# Reading a minibinder interface on an SMI1/KNR4 family protein

Target, an SMI1/KNR4 family protein from Enterobacteriaceae: MEMENISFQDIDKSVEILKNNMIKYHYNIATPLPQEIQEFIQSDVPPADWNEIKKNIHKDIKTLFDEVEEVKYFYTKIDGLEFNAATIYGFSQIADGEMLWSNIYTMNFYNRDNEIFIDPDLKDNIVIGEDSMSYFLYNMECKTFEIRDKIAPGVLESFIEFNGILKYIIRTTEL

Starting binder, 63 residues: SLYEYYLSLMEGMNEEEQKEKLKEMRAYLEELLENGEEDSEAFIALRIVIAKFMDEFKRKARR

The two are predicted to dock like this:
Amino acid sequence: MEMENISFQDIDKSVEILKNNMIKYHYNIATPLPQEIQEFIQSDVPPADWNEIKKNIHKDIKTLFDEVEEVKYFYTKIDGLEFNAATIYGFSQIADGEMLWSNIYTMNFYNRDNEIFIDPDLKDNIVIGEDSMSYFLYNMECKTFEIRDKIAPGVLESFIEFNGILKYIIRTTEL
Amino acid sequence: SLYEYYLSLMEGMNEEEQKEKLKEMRAYLEELLENGEEDSEAFIALRIVIAKFMDEFKRKARR
Repeated sequence: MEMENISFQDIDKSVEILKNNMIKYHYNIATPLPQEIQEFIQSDVPPADWNEIKKNIHKDIKTLFDEVEEVKYFYTKIDGLEFNAATIYGFSQIADGEMLWSNIYTMNFYNRDNEIFIDPDLKDNIVIGEDSMSYFLYNMECKTFEIRDKIAPGVLESFIEFNGILKYIIRTTEL
Repeated sequence: SLYEYYLSLMEGMNEEEQKEKLKEMRAYLEELLENGEEDSEAFIALRIVIAKFMDEFKRKARR
């Protein structure tokens, strides 16, 4: 409980820094994740008409939210973000022809089911964001957050806490 | 440059041709990795072009 309050203060600090930079450079800022979507994420019953890949993505997202309170807290403040080339996927963002930010279900579906290449490391993990050359993901086996190169194998950076991803974005977008 | 070559080649193809070419380029990139050629011009160019077009297909899939 007390450690969660400290962790949430760290999230608040990172989000404030990102929002200030986004305002400075005229980026859109998403609203908080709506309560009905928060309830949907926690549901054990995904839509019946979803295929198995989408149902598995829902299970993995639910696992992420259940295991990492920082992620749940982050989305109560902002439903994803985009700053420069870096993106944290949102849940309810719809961008008609524009790349403001992406829906997390859609992006994970593409990463797990496309015609060109299915990276085995992406299908067993939940991808929460990206930049030009990297994916940001939660490794569900190791319980860590990772920055992975999109093309070459290997983990570029690894963090125990979700805030590590936010700090990575702050560091790499300020240069 | 090899980057400009691969980019121009891809831009001259339709989507189906681009998908098949991406598979070939990725296989070649993996061969370069196995041979320890991560610093070669070919590897660097392929990595950038592959990432670019994979992102474009991902954007289209969001529709």

The binder's second and third helices face a site made largely of loops. The target offers nonpolar surface at M107, Y110, I116, F117, M133, I151 and P153, and charges at E115, E130, D149 and K150.

Each variant is built on the incumbent, the best design so far, and compared with it. Changed residues always belong to the binder, and the partners they touch to the target. All structures and binding effects here are computed, and would need confirming by experiment.

## 1. K19->L + A51->F + R59->Y

Q: In helix 2, K19 forms a salt bridge with E115 and touches I116. In helix 3, A51 sits against M133 and I151, while R59 has no steady partner. What happens when all three become more hydrophobic?

A: The variant is predicted to bind more weakly and is dropped. It cannot be placed reliably on the target, so a lost salt bridge and crowding at position 51 are only possible causes.

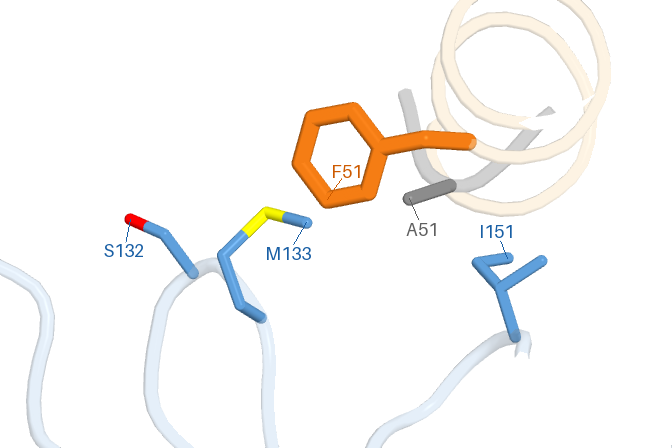
A51->F near target S132, M133 and I151, with the old side chain gray, the new one orange and target residues blue. Dashes in these pictures mark polar contacts in a single prediction; a bond that most other predictions lack is treated as absent in the text.

## 2. L22->F + L29->F

Q: On helix 2, L22 meets I116 and L29 meets I151. How do aromatic rings fare here?

A: They score below the incumbent, which stays. The binding geometry is uncertain, but either ring may be too bulky.

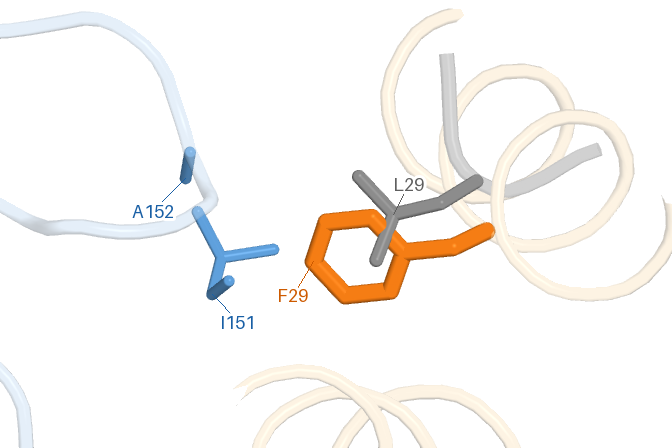
L29->F beside target I151 and A152.

## 3. A51->I + D55->H

Q: A51 touches M133 and I151. One turn along, D55 pairs with K150 but lies near the like-charged E130. What comes of enlarging the first and replacing the acid?

A: Predicted binding weakens, so the starting design remains. No dependable structure emerges; isoleucine may crowd its neighbors, or histidine may suit K150 poorly.

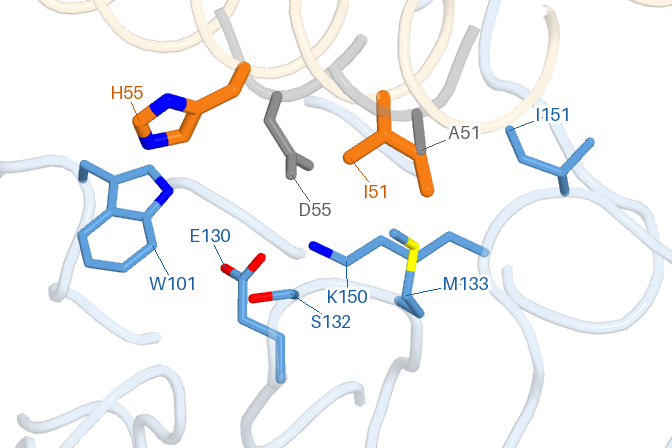
A51->I + D55->H among target E130, S132, M133, K150 and I151.

## 4. R59->P + A61->S

Q: Near the binder's end, R59 lacks a stable contact and A61 rests on Y110. Do proline and serine make a difference?

A: The variant scores about level with the incumbent and is not adopted. Its placement is unresolved. Proline usually disrupts helices, but perhaps costs little so near the terminus.

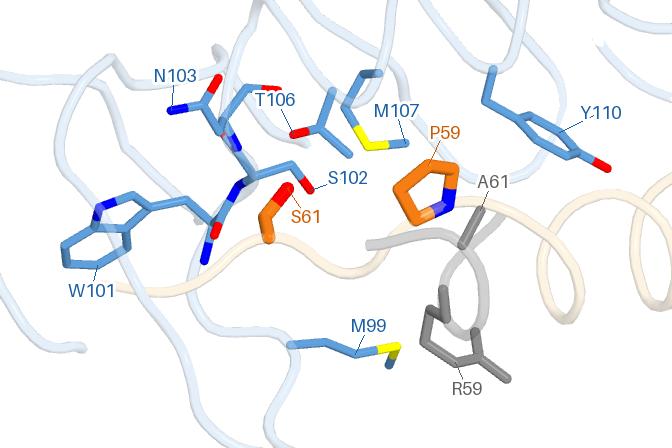
R59->P + A61->S, laid onto the earlier design's pose, near target T106, M107 and Y110.

## 5. R26->Y + D55->N

Q: R26, in helix 2, touches F117 and hydrogen bonds to the backbone of I151. D55 lies by K150 and E130. What if both become neutral?

A: This variant is predicted to bind more tightly and becomes the incumbent. Y26 keeps the F117 contact, while N55 hydrogen bonds to K150 and the backbone of S132. The amide plausibly avoids repulsion from E130 while still engaging the lysine, though either change could supply the gain.

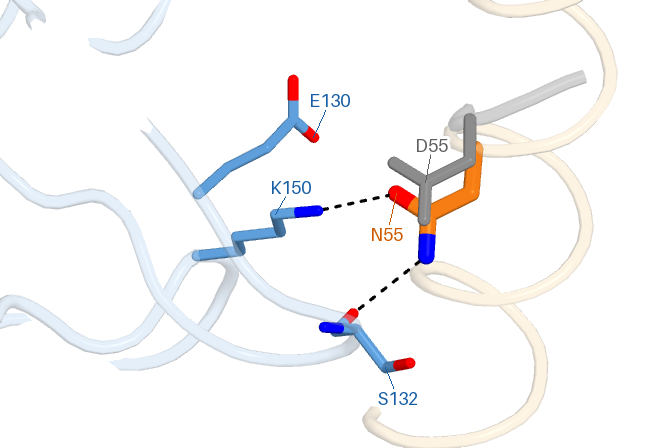
D55->N with target E130, S132 and K150.

## 6. K23->V + L29->S + K58->F

Q: K23 touches I116 and hydrogen bonds to the E115 backbone, and L29 meets I151. K58, in helix 3, lies along M107 and Y110, now with a hydrogen bond to N111 and a salt bridge to E130. What follows when the lysines turn nonpolar and the leucine polar?

A: The result scores far below the incumbent and is discarded. It has no trustworthy pose, but neither valine nor phenylalanine can reproduce lysine's polar bonds, and serine offers I151 little surface.

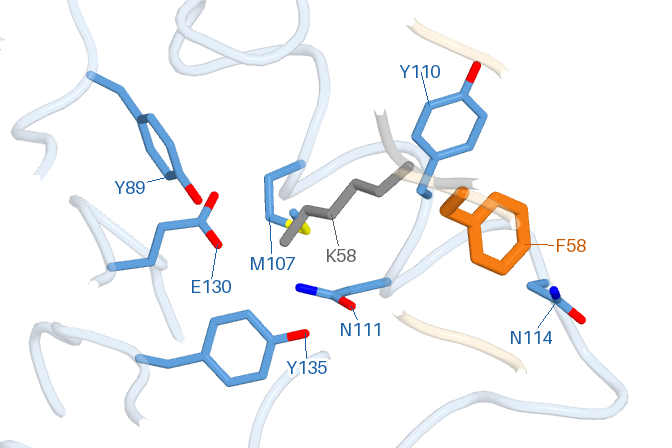
K58->F near target M107, Y110, N111 and E130.

## 7. K23->I + I48->E

Q: K23 contacts I116 and the E115 backbone, whereas I48, in helix 3, only grazes M133. How do isoleucine and glutamate compare?

A: Weaker binding is predicted, and the incumbent stands. I23 still touches I116 and E48 still grazes M133, but the backbone hydrogen bond disappears, as does binder F57's contact with I116. These losses may explain the decline.

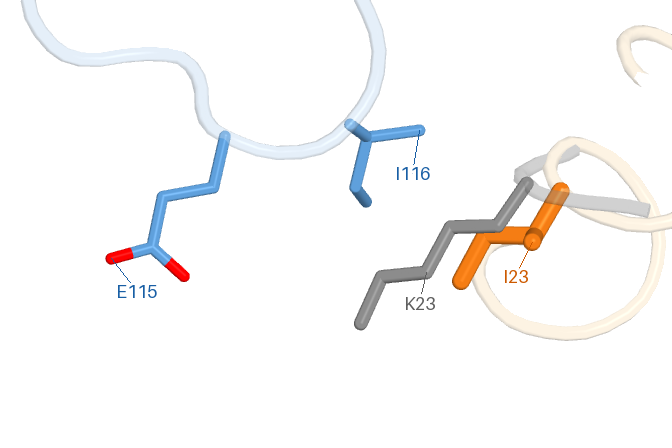
K23->I beside target E115 and I116.

## 8. L33->Y + R62->A

Q: L33, in helix 2, leans on P153, and R62, late in helix 3, touches M107. What happens if the first grows and the second shrinks?

A: The variant scores far above the incumbent and replaces it. Y33 stays against P153, and A62 touches W101. Aromatic rings often pack well against proline, and alanine favors helices while taking little room, so both changes could contribute.

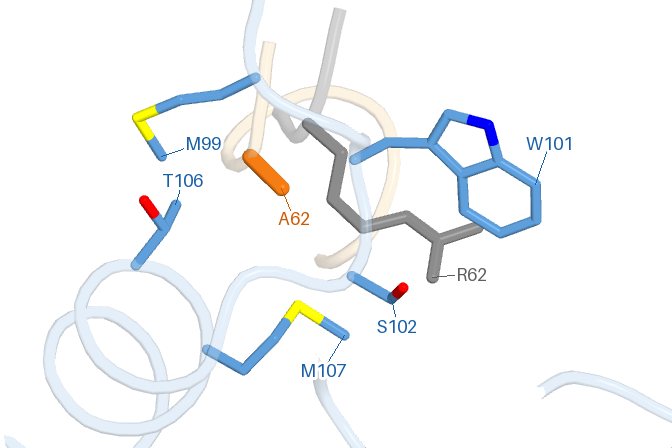
R62->A near target W101, T106 and M107.

## 9. L29->V + M54->S + F57->V

Q: L29 contacts I151, while M54 and F57 reach I116 from helix 3. What is the effect of making all three smaller?

A: Tighter binding is predicted, and all three changes carry forward. V29 and V57 keep their partners, while S54 has no steady one. Binder A62 gains contact with M107 and a backbone hydrogen bond to T106. Binder E16 no longer lies near target E115, but K23 loses its bond to that residue's backbone, and binder Y26 loses a contact with I151. Smaller side chains may let the helices settle differently.

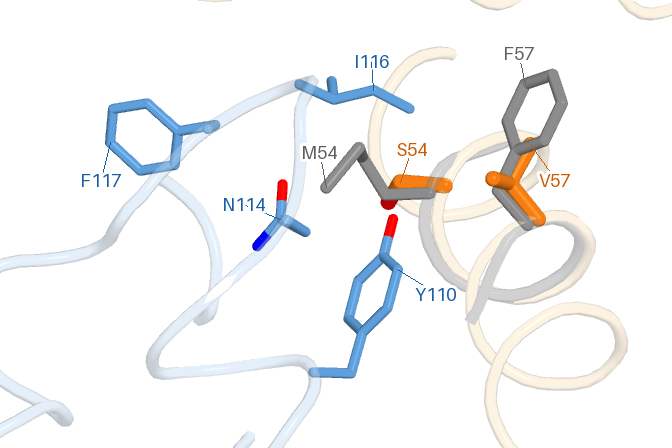
M54->S + F57->V near target Y110, I116 and F117.

## 10. K19->S + N55->G

Q: K19 now touches only I116, and N55 hydrogen bonds to S132 and K150. How does trimming these two turn out?

A: It is predicted to bind much more weakly, so neither change is kept. The complex is poorly defined. Glycine removes the bonding amide and tends to loosen helices, although shortening K19 may also matter.

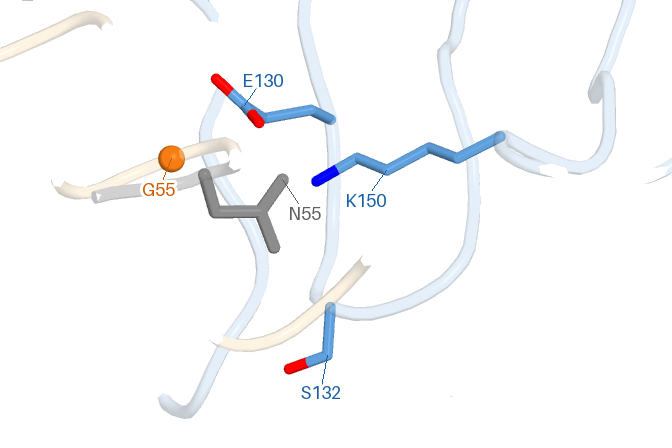
N55->G with target E130, S132 and K150.

## 11. Y26->R + A62->R

Q: Y26 lies against I116 and F117, and A62 against T106 and M107. What does restoring both starting arginines do?

A: The variant falls far below the incumbent and is set aside. With no reliable placement, one can only infer that position 26 prefers tyrosine, that position 62 lacks room, or both.

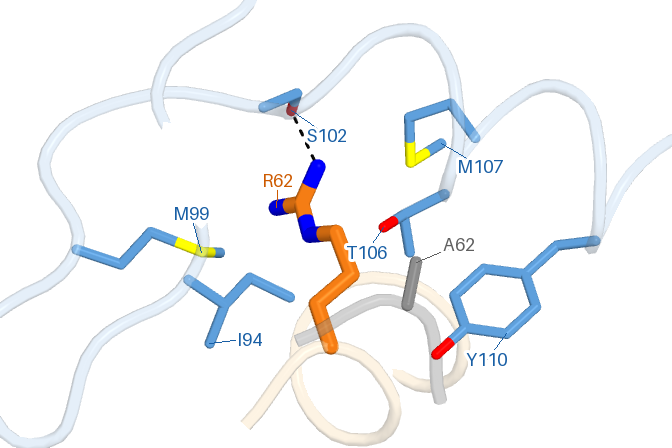
A62->R near target T106, M107 and Y110.

## 12. L22->I + I48->L + I50->K

Q: L22 touches I116, I48 brushes M133, and I50, in helix 3, meets I151. How are two isomer swaps and a new charge received?

A: Much weaker binding is predicted, leaving the incumbent in place. The pose is uncertain. Lysine against nonpolar I151 is the likeliest cause, but it is not tested alone.

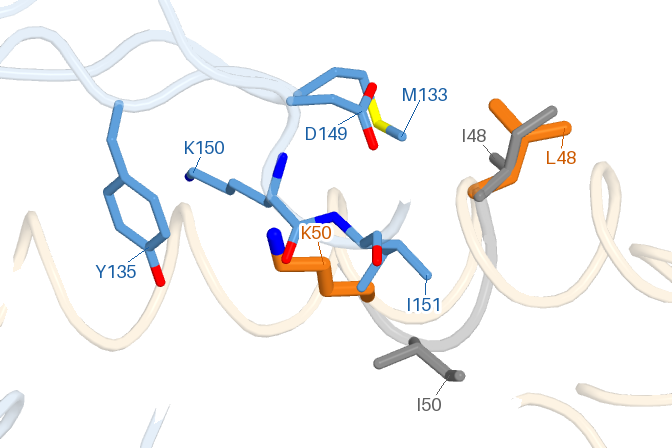
I48->L + I50->K, laid onto the earlier design's pose, near target M133, K150 and I151.

## 13. L22->F + R47->E

Q: L22 contacts I116. R47, in helix 3, lies along M133 and I151 and forms a salt bridge with D149. What do a ring and a charge reversal bring?

A: Together they score far below the incumbent and are dropped. No clear binding mode emerges. Glutamate would be expected to repel D149, and F22 also appears in the lower-scoring variant 2.

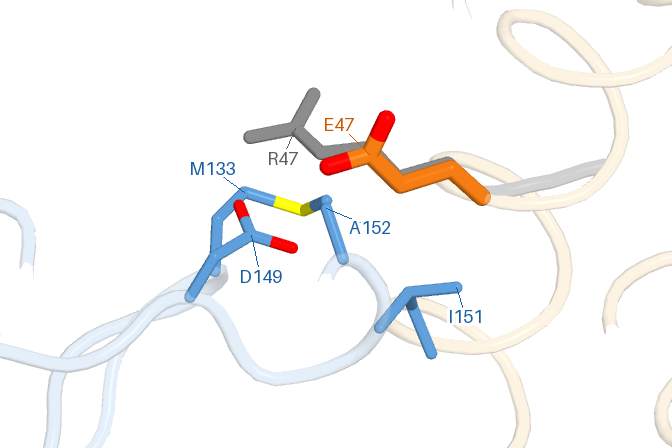
R47->E, laid onto the earlier design's pose, near target M133, D149 and I151.

## 14. R47->Y + K58->Y

Q: R47 pairs with D149, while K58 touches M107 and Y110 and hydrogen bonds to N111. How does tyrosine serve at both positions?

A: The variant is predicted to bind far more weakly, and the incumbent holds. Its geometry is unresolved, but rigid, neutral rings probably substitute poorly for flexible chains with charged tips.

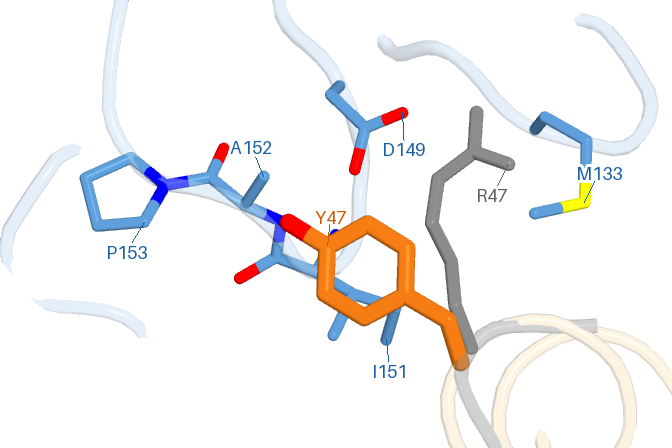
R47->Y, laid onto the earlier design's pose, near target M133, D149 and I151.

## 15. Y26->W + Y33->S + K58->F

Q: Y26 meets I116 and F117, Y33 meets P153, and K58 meets M107, Y110 and N111. What if one ring is enlarged, one removed and one added?

A: This combination scores far below the incumbent and is not kept. There are no dependable contacts to explain it, though every variant that makes position 58 aromatic shows a large drop, always alongside other changes.

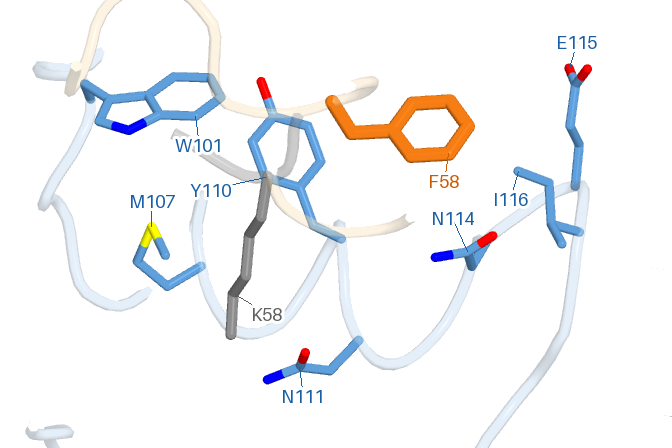
K58->F near target M107, Y110, N111 and I116.

## 16. A51->V + A62->R

Q: A51 touches M133, and A62 sits against M107 and T106, with a backbone hydrogen bond to the latter. What happens when both alanines grow?

A: Binding is predicted to be weaker, so the incumbent stays. V51 reaches M133, K150 and I151, while R62 shifts to W101. Binder K19, Y33 and F43 gain packing contacts, but binder N55 and K58 lose their hydrogen bonds, and the bond to T106 goes too. Added bulk may shift the binder, with extra packing failing to repay those losses.

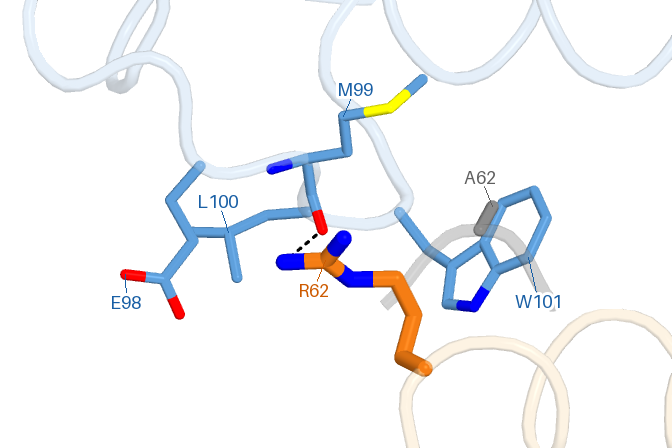
A62->R, with the old binder laid onto the new pose, near target M99, L100 and W101.

## The resulting design and what the target favors

The best design is variant 9: SLYEYYLSLMEGMNEEEQKEKLKEMYAYVEELYENGEEDSEAFIALRIVIAKFSNEVKRKAAR

It carries R26->Y + L29->V + L33->Y + M54->S + D55->N + F57->V + R62->A. It scores far above the start, and its interface is modelled with confidence.

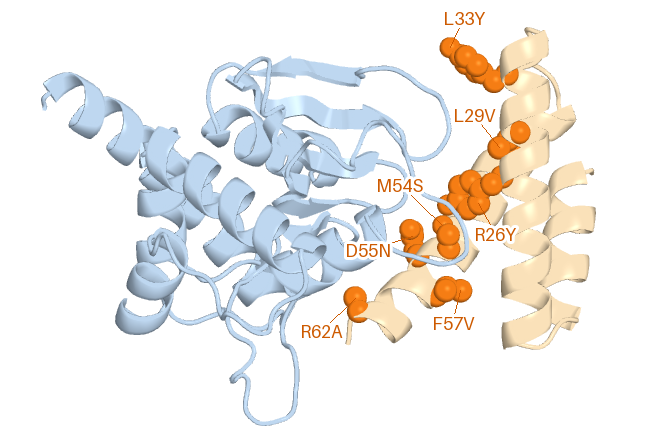
The final complex, with the target pale blue, the binder pale orange and side chains that differ from the start as orange spheres.

Because every variant combines changes, preferences at single positions are inferences. The predictions favor nonpolar cover for two target loops. Binder L22, Y26 and V57, helped by K19 and K23, surround target I116, with Y26 also reaching F117. Binder V29 and I50 cover I151, F43 meets A152, and Y33 rests on P153.

They also favor particular polar partners: binder R47 for target D149, a neutral N55 for S132 and K150, and a flexible K58 that crosses M107 and Y110 to reach N111. Small residues suit binder position 51, against M133, and position 62, against T106 and M107.

The predictions argue against bulk at those two alanines, phenylalanine at 22, aromatic rings at 47 or 58, an acid at 47, lysine at 50 and glycine at 55. On this surface, they favor a close fit that preserves the polar bonds at 47, 55 and 58 over simply adding larger side chains.